Designing a nanobody against Rhino

The target is Rhino, a chromatin protein from fruit flies of the melanogaster subgroup, and the sequence used may cover just one domain.

Target sequence: GSTKPFGVNRGLDLDKILHCYQMNDDLFMFVTWKGCSSIDAVHINDIKEAYPLQIIKYFESLRIIVPKGSGSGSGSGS

Starting nanobody (VHH): QVQLQESGGGLVQAGGSLRLSCAASGQIFSTYLLGWFRQAPGKEREFVALIYWGDGSTYYADSVQGRFTISRDNAETTVYLQMNSLKPEDTAVYYCAAIRLRFSSYVPNEEYWGQGTQVTVSS

Predicted starting complex, target first:
Amino acid sequence: GSTKPFGVNRGLDLDKILHCYQMNDDLFMFVTWKGCSSIDAVHINDIKEAYPLQIIKYFESLRIIVPKGSGSGSGSGS
Amino acid sequence: QVQLQESGGGLVQAGGSLRLSCAASGQIFSTYLLGWFRQAPGKEREFVALIYWGDGSTYYADSVQGRFTISRDNAETTVYLQMNSLKPEDTAVYYCAAIRLRFSSYVPNEEYWGQGTQVTVSS
């Protein structure tokens, strides 16, 4: 089994999204966690169902919302 | 392996300034975050400021935004934290950290930490 939990497997609540980094066709978010000093690069698909509002607020703060191939909010009227 | 050595801590009056330095030895790849965390007595260690080595992007905790500035010297592999308008709440041990991001749900990051330098801000 895994030695030490990381990312969403830490079982901690998301604190902040610091950055979104595109690696090839994948989007990773640099995140901090409540109760932990570690910073992880987590795939957006790992957090988008649990923290959709925080992701939306992050992209809104950039003043440019250009999600590349993202399904988040796609096909939604909101 | 990465080894980190902090310097520049000390005692300063509220409203004053300090500059911390962190010398890194070993290979620092483009996938590293380098920067500063702090831990006050009885509190959890918290993020302060970081640089993503690959593109030089900087990130700050809300509590220090606008007062602290992180910078780097690529030639010497050194990271600096300029701390202005210091408050008693900034009192903590400041740790330099290097975090090798793995961009994977299956492989944990590699984390390297310095020994820490004390910053004390008197009111």
């Amino acid at each position: 089994g895994s030695t030490k939990p990381f990312g969403v497997n830490r079982g901690l609540d998301l604190d902040k999204i610091l950055h979104c980094y595109q690696m090839n066709d994948d989007l990773f978010m640099f995140v901090t966690w409540k109760g932990c000093s570690s910073i992880d690069a987590v795939h957006i698909n790992d957090i988008k169902e649990a923290y959709p509002l925080q992701i939306i607020k992050y992209f809104e703060s950039l003043r440019i919302i250009v999600p590349k191939g993202s399904g988040s909010g796609s096909g939604s009227g909101s | 392996q990465v080894q980190l050595q902090e310097s520049g801590g000390g005692l300063v009056q509220a409203g004053g300034s300090l500059r911390l330095s962190c010398a890194a030895s070993g290979q620092i790849f483009s996938t590293y975050l380098l920067g500063w965390f702090r831990q006050a007595p009885g509190k959890e260690r918290e993020f302060v400021a970081l640089i993503y080595w690959g593109d030089g992007s900087t990130y700050y905790a809300d509590s220090v935004q606008g007062r602290f500035t992180i910078s780097r010297d690529n030639a010497e592999t050194t990271v600096y934290l300029q701390m202005n308008s210091l408050k008693p709440e900034d009192t903590a041990v400041y740790y330099c950290a290097a975090i090798r991001l793995r961009f994977s749900s299956y492989v944990p990051n590699e984390e390297y930490w310095g020994q820490g330098t004390q910053v004390t801000v008197s009111s």

The site takes in the target's strand residues from Lys16 to His43, along with loops around Phe6 and Ser37. Numbering runs sequentially along each chain and follows no antibody scheme. All structures here are models, so every effect on binding is a prediction rather than a measurement. Each trial mutates the incumbent, the best nanobody so far. The starting design has no reliable docking position.

Trial 1. Q: What comes of changing tyrosine 52 to arginine in CDR2 and glutamate 111 to tyrosine in CDR3, when neither has known contacts? A: The variant ranks worse and is dropped. It also lacks a dependable pose, so there are no contacts to explain why.

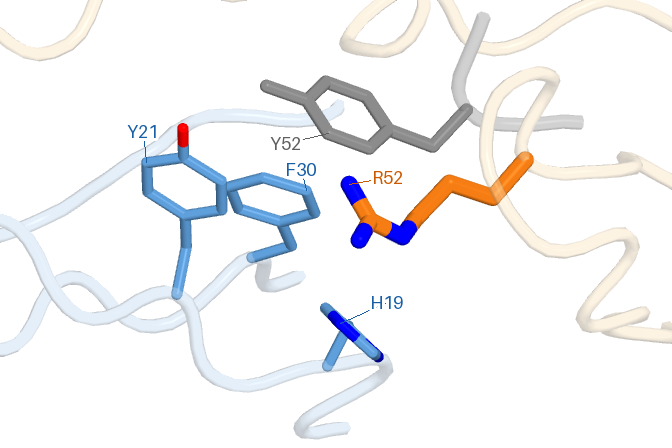
Tyrosine 52 to arginine near target His19, Tyr21 and Phe30, with the old side chain gray, the new one orange and target residues blue. In every panel, a dashed line is a polar contact in that particular model; the description keeps to bonds found in a majority of the models.

Trial 2. Q: What about tyrosine 52 to glutamate alone, still with no known contacts? A: Computed binding goes down, and the incumbent stays. The docking remains uncertain, though trading an aromatic ring for a charge may remove useful packing surface.

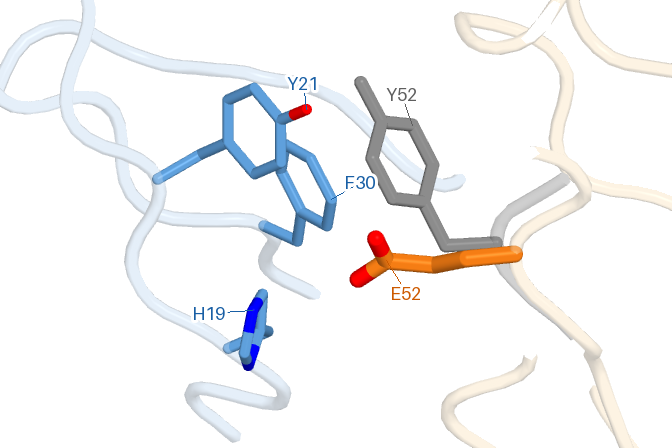
Tyrosine 52 to glutamate, with target His19, Tyr21 and Phe30.

Trial 3. Q: What if tyrosine 52 to glutamate comes with tyrosine 106 to proline in CDR3, another position without an established partner? A: The pair is predicted to weaken binding and is discarded. No trustworthy complex emerges. Because the glutamate already fared badly alone, the proline's own effect is unclear.

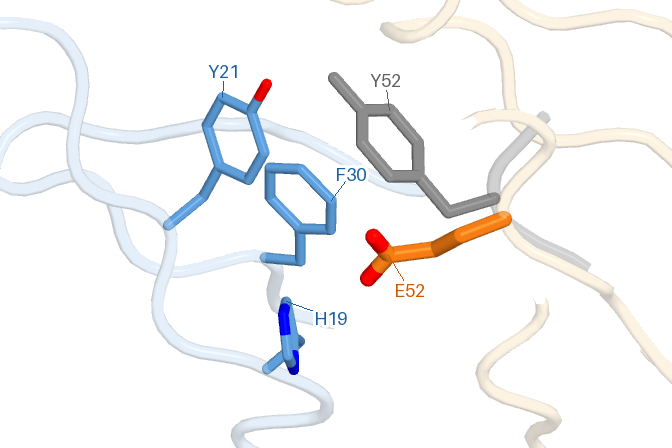
Tyrosine 52 to glutamate beside target His19, Tyr21 and Phe30.

Trial 4. Q: How do tyrosine 52 to phenylalanine and, in CDR3, leucine 101 to lysine fare, with neither yet placed against the target? A: This is expected to be a weaker binder, so the start is retained. One mutation removes a hydroxyl and the other adds a charge, but without a credible pose neither can be singled out.

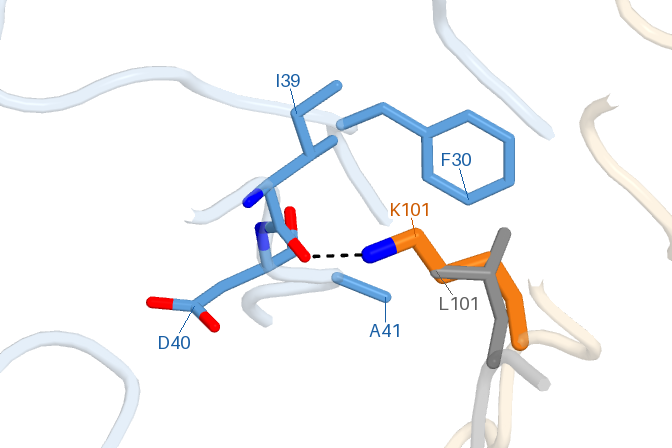
Leucine 101 to lysine, with target Phe30, Ile39, Asp40 and Ala41.

Trial 5. Q: What follows from proline 108 to histidine and glutamate 111 to isoleucine, both CDR3 positions with unknown contacts? A: The design ranks worse and is set aside. Replacing proline may loosen the loop, but the placement is still too uncertain to support an explanation.

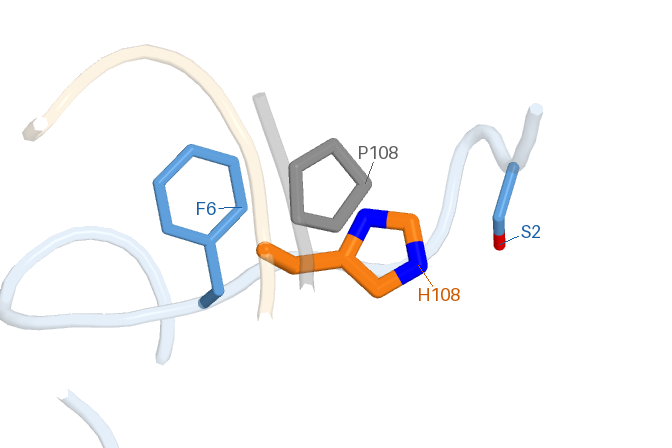
Proline 108 to histidine, with target Ser2 and Phe6.

Trial 6. Q: What happens with tyrosine 52 to tryptophan, leucine 101 to methionine and phenylalanine 103 to leucine, none of which has a defined contact yet? A: Computed binding goes up sharply, and this becomes the incumbent. A well-defined pose appears. Trp52 packs against target His19, Tyr21 and Phe30; Met101 against target Phe30, Asp40 and Ala41; and Leu103 against target Tyr21, Met23, Phe28 and Phe30. The broad indole and the aliphatic chains probably cover this largely aromatic patch together, though the trial cannot divide the credit.

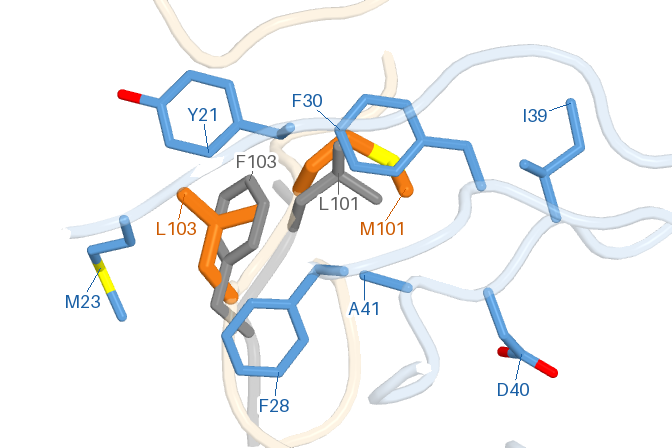
Phenylalanine 103 to leucine and leucine 101 to methionine, with target Tyr21, Met23, Phe28, Phe30, Ile39, Asp40 and Ala41.

Trial 7. Q: Leu103 sits in that patch, while binder Val107 grazes target Phe6 and Pro108 rests on it. What of leucine 103 to valine, valine 107 to glycine and proline 108 to tryptophan? A: The variant ranks much worse and is dropped. Val103 no longer reaches target Phe30, Gly107 makes no lasting contact, and Trp108 spreads over target Ser2, Thr3, Lys4 and Phe6. Poorer coverage of the patch and a floppier loop may outweigh the added surface.

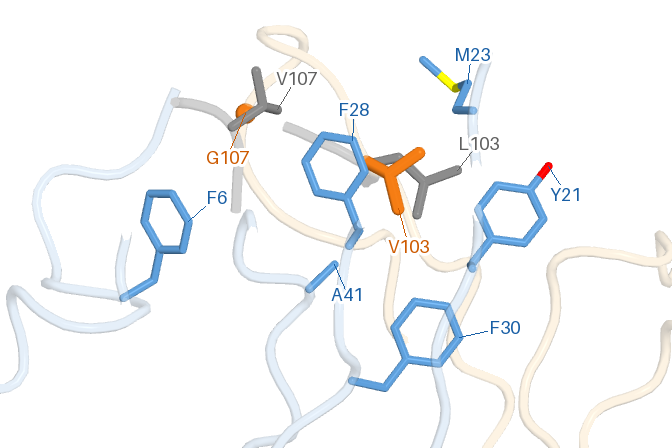
Leucine 103 to valine and valine 107 to glycine, with target Phe6, Tyr21, Met23, Phe28, Phe30 and Ala41.

Trial 8. Q: In CDR1, Leu33 packs against target Ile39. In CDR2, Tyr59 lies on target Leu18 and His19 and hydrogen-bonds to the histidine, while Val107 skims target Phe6. How do leucine 33 to methionine, tyrosine 59 to valine and valine 107 to tyrosine fare? A: They are predicted to weaken binding greatly and are not kept. The pose becomes unreliable. Losing Tyr59's ring and hydroxyl is a plausible cause, although the other mutations could contribute.

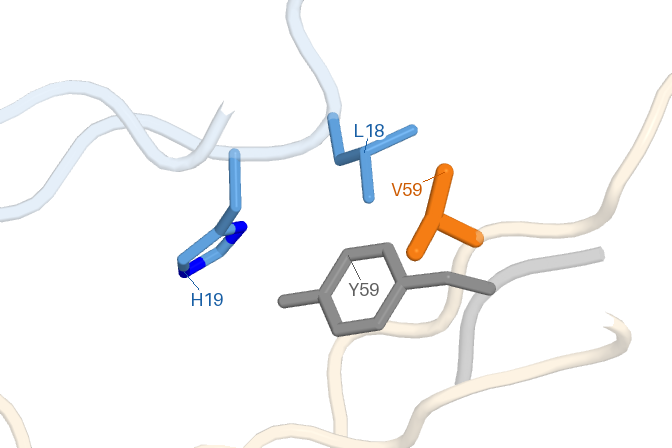
Tyrosine 59 to valine, with target Leu18 and His19.

Trial 9. Q: Leu103 touches target Tyr21, Met23, Phe28 and Phe30, and CDR3's Asn109 hydrogen-bonds to the backbone of target Ile39. What do leucine 103 to isoleucine and asparagine 109 to serine do? A: The result is expected to be a stronger binder and takes over as incumbent. Ile103 keeps the same partners, while Ser109 only brushes target Ile39 and Asp40. Elsewhere, binder Arg45 and Glu111 gain hydrogen bonds to target Ser37 and Ser38, respectively. The smaller serine may let that loop settle closer, but neither mutation is tested alone.

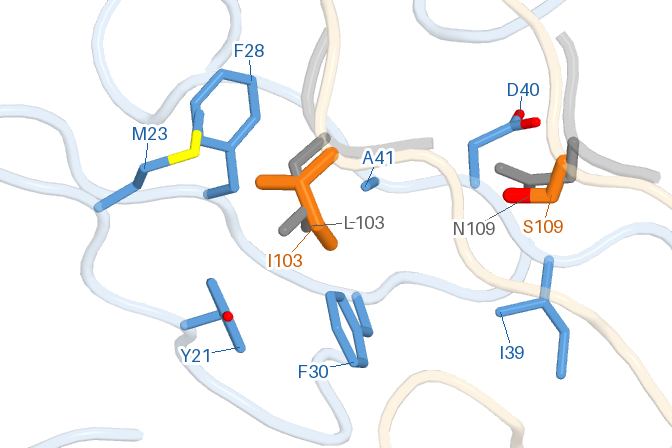
Leucine 103 to isoleucine and asparagine 109 to serine, with target Tyr21, Met23, Phe28, Phe30, Ile39, Asp40 and Ala41.

Trial 10. Q: With Tyr59 on target Leu18 and His19, and CDR3's Ile99 on target Ile39, what comes of tyrosine 59 to glutamine and isoleucine 99 to valine? A: Computed binding goes down, and the incumbent holds. Val99 still meets target Ile39, but Gln59 keeps only target Leu18, and binder Arg45 loses its bond to target Ser37. Binder Leu33, Phe47 and Glu111 gain packing on target Phe30, Lys16 and Ser38, respectively, which apparently cannot make up for the lost hydrogen bonds and His19 packing.

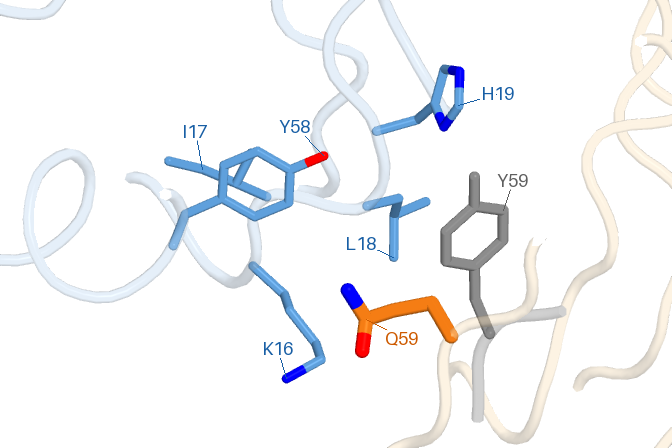
Tyrosine 59 to glutamine, with target Lys16, Ile17, Leu18, His19 and Tyr58.

Trial 11. Q: CDR2's Leu50 lightly touches target Leu18 and Ile39, CDR3's Arg102 grazes target Ala41, and Glu111 hydrogen-bonds to target Ser38. What about leucine 50 to glycine, arginine 102 to alanine and glutamate 111 to lysine? A: The design ranks far worse and is discarded. It docks differently, with Ala102 against target Phe6 and Asp40 and its backbone bonded to that of target Ile39 and Ala41. Gly50 has no stable contact, and Lys111 merely skims target Ser37. A cavity at 50 or the reversed charge at 111 may undermine the earlier arrangement.

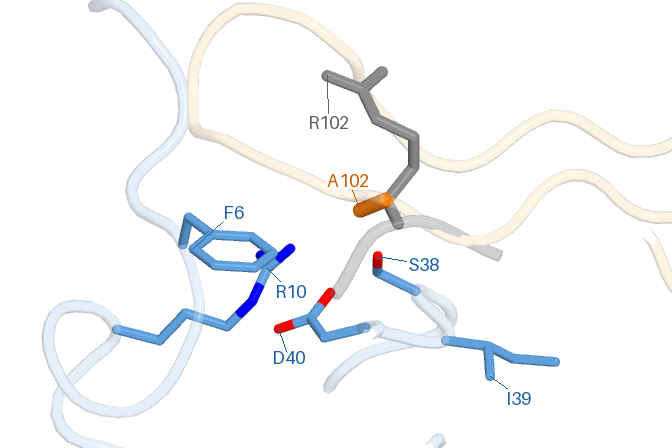
Arginine 102 to alanine, with the old binder laid onto the new pose and target Phe6, Arg10, Ser38, Ile39 and Asp40 drawn.

Trial 12. Q: CDR2's Asp55 makes only glancing contact with target His19. What does aspartate 55 to glutamate do? A: It is predicted to weaken binding severely and is rejected. No reliable pose remains, which so faint a contact does not explain. The shorter aspartate may help shape the CDR2 turn.

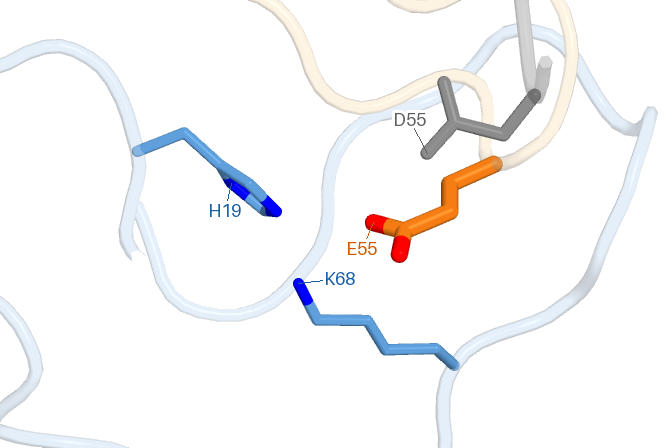
Aspartate 55 to glutamate, with target His19 and Lys68.

Trial 13. Q: Trp52 lies against target His19, Tyr21 and Phe30. How does tryptophan 52 to methionine fare? A: Computed binding goes down steeply, so tryptophan stays. The docking turns uncertain. Hydrophobicity alone seems insufficient here, since a slim, flexible chain cannot present the indole's wide, flat face to the target's rings.

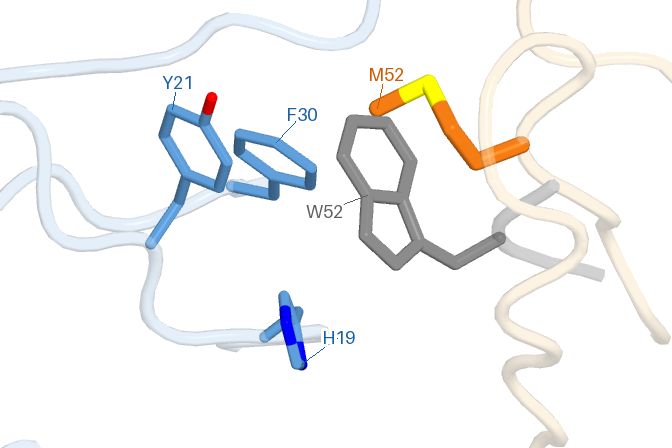
Tryptophan 52 to methionine, with target His19, Tyr21 and Phe30.

Trial 14. Q: Leu33 contacts target Ile39, and Tyr59 contacts target Leu18 and His19. What follows from leucine 33 to valine and tyrosine 59 to tryptophan? A: The variant is expected to be a much weaker binder and is dropped. It has no dependable pose. Valine may fall short of its partner, while tryptophan is bulkier than tyrosine and lacks its hydroxyl; either could be responsible.

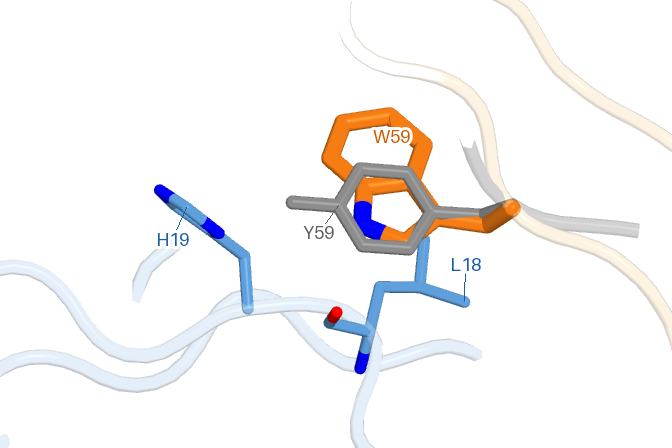
Tyrosine 59 to tryptophan, with target Leu18 and His19.

Trial 15. Q: With Trp52 on the target's aromatic patch and Asp55 just touching target His19, what of tryptophan 52 to methionine plus aspartate 55 to glutamine? A: The pair ranks much worse, leaving the incumbent in place. The docking is again unresolved. Methionine alone did similar damage, so this says little about glutamine beyond its failure to compensate.

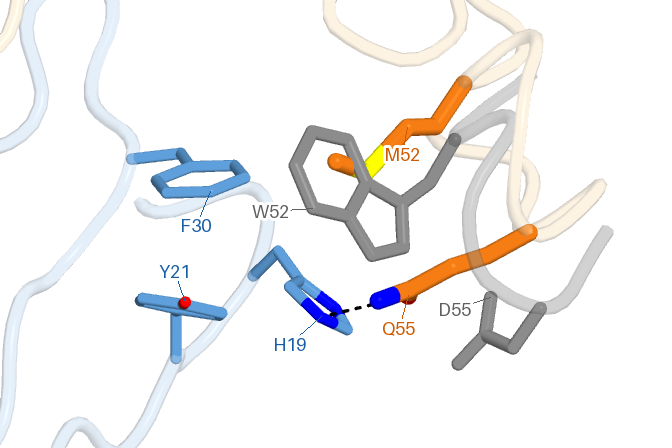
Tryptophan 52 to methionine and aspartate 55 to glutamine, with target His19, Tyr21 and Phe30.

Trial 16. Q: CDR3's Ser104 brushes target Phe28 and Ala41. What does serine 104 to glycine do? A: It is predicted to strengthen binding, giving a new incumbent. Gly104 only grazes target Phe28, but binder Tyr106 now packs against target Phe6. The benefit is probably indirect, with glycine's backbone freedom letting the loop bring its neighbor into place.

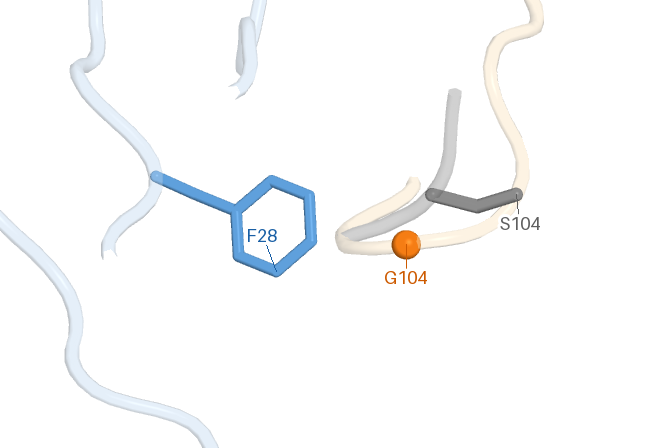
Serine 104 to glycine, with target Phe28.

Trial 17. Q: Leu33 meets target Ile39, Met101 lies among target Phe30, Ile39, Asp40 and Ala41, and Gly104 skims target Phe28. What about leucine 33 to valine, methionine 101 to phenylalanine and glycine 104 to valine? A: Computed binding goes down a long way, and none is kept. The pose cannot be trusted. A rigid ring may crowd position 101, and valine may stiffen the loop at 104 or leave a gap at 33, but these effects cannot be separated.

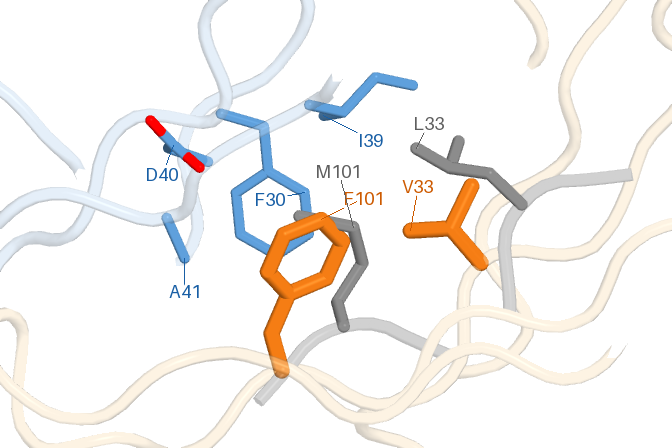
Methionine 101 to phenylalanine and leucine 33 to valine, with target Phe30, Ile39, Asp40 and Ala41.

Trial 18. Q: Tyr59 still packs on target Leu18 and His19 and hydrogen-bonds to the latter. What does tyrosine 59 to valine do alone? A: The design is expected to be a far weaker binder, and the incumbent stands. Confidence in the pose is lost. Valine offers neither the ring nor the hydroxyl, and this mutation by itself could account for the result of trial 8.

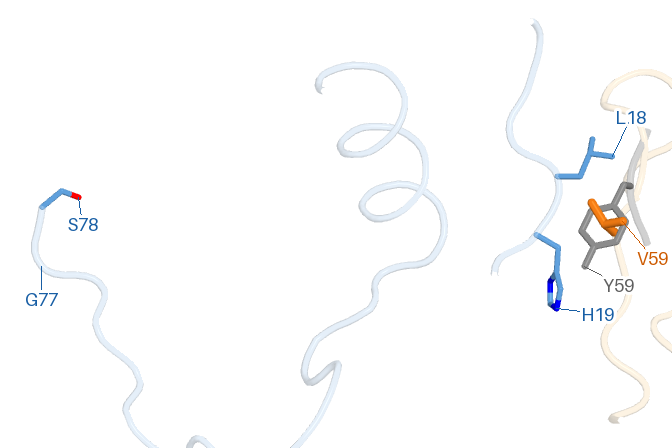
Tyrosine 59 to valine, with target Leu18, His19, Gly77 and Ser78.

The best design overall comes from trial 16. It carries Trp52, Met101, Ile103, Gly104 and Ser109, ranks far better than the start, and has a confidently predicted interface.

Final sequence: QVQLQESGGGLVQAGGSLRLSCAASGQIFSTYLLGWFRQAPGKEREFVALIWWGDGSTYYADSVQGRFTISRDNAETTVYLQMNSLKPEDTAVYYCAAIRMRIGSYVPSEEYWGQGTQVTVSS

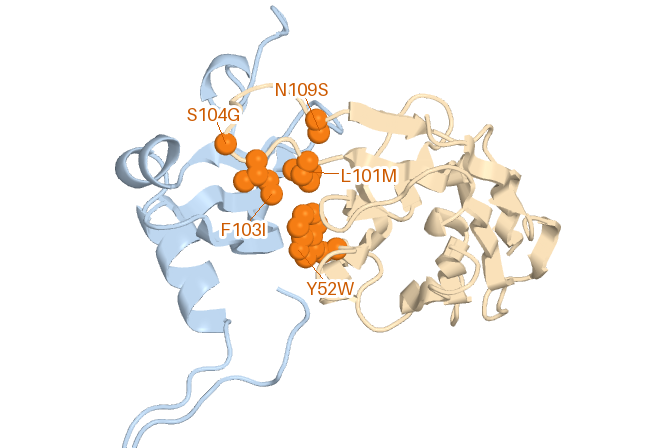
The whole final complex, with the target pale blue, the binder pale orange and side chains that differ from the start as orange spheres.

The predictions favor a binder that covers the target's Tyr21, Met23, Phe28 and Phe30 with a broad aromatic side chain at 52 and aliphatic ones at 101 and 103. Tryptophan, methionine and isoleucine fill these roles, with tryptophan supported by a single-mutation test. The models also favor tyrosine at 59, which both packs against and hydrogen-bonds to target His19, along with aspartate at 55 and glycine at 104.

Around that core, binder Leu33 packs on target Ile39, Ser109 bonds to that residue's backbone in the final model, and Tyr106 and Pro108 cover target Phe6. In the framework, Phe37, Glu44 and Phe47 meet target Ser37, Gly35 and Leu18, respectively, and Asp62 forms a salt bridge with target Lys16.

The predictions argue against a charged or slender side chain at 52, replacing Tyr59, and lengthening Asp55. Valine at 33 or 103 and lysine or phenylalanine at 101 also look unfavorable, though each appears only alongside other mutations.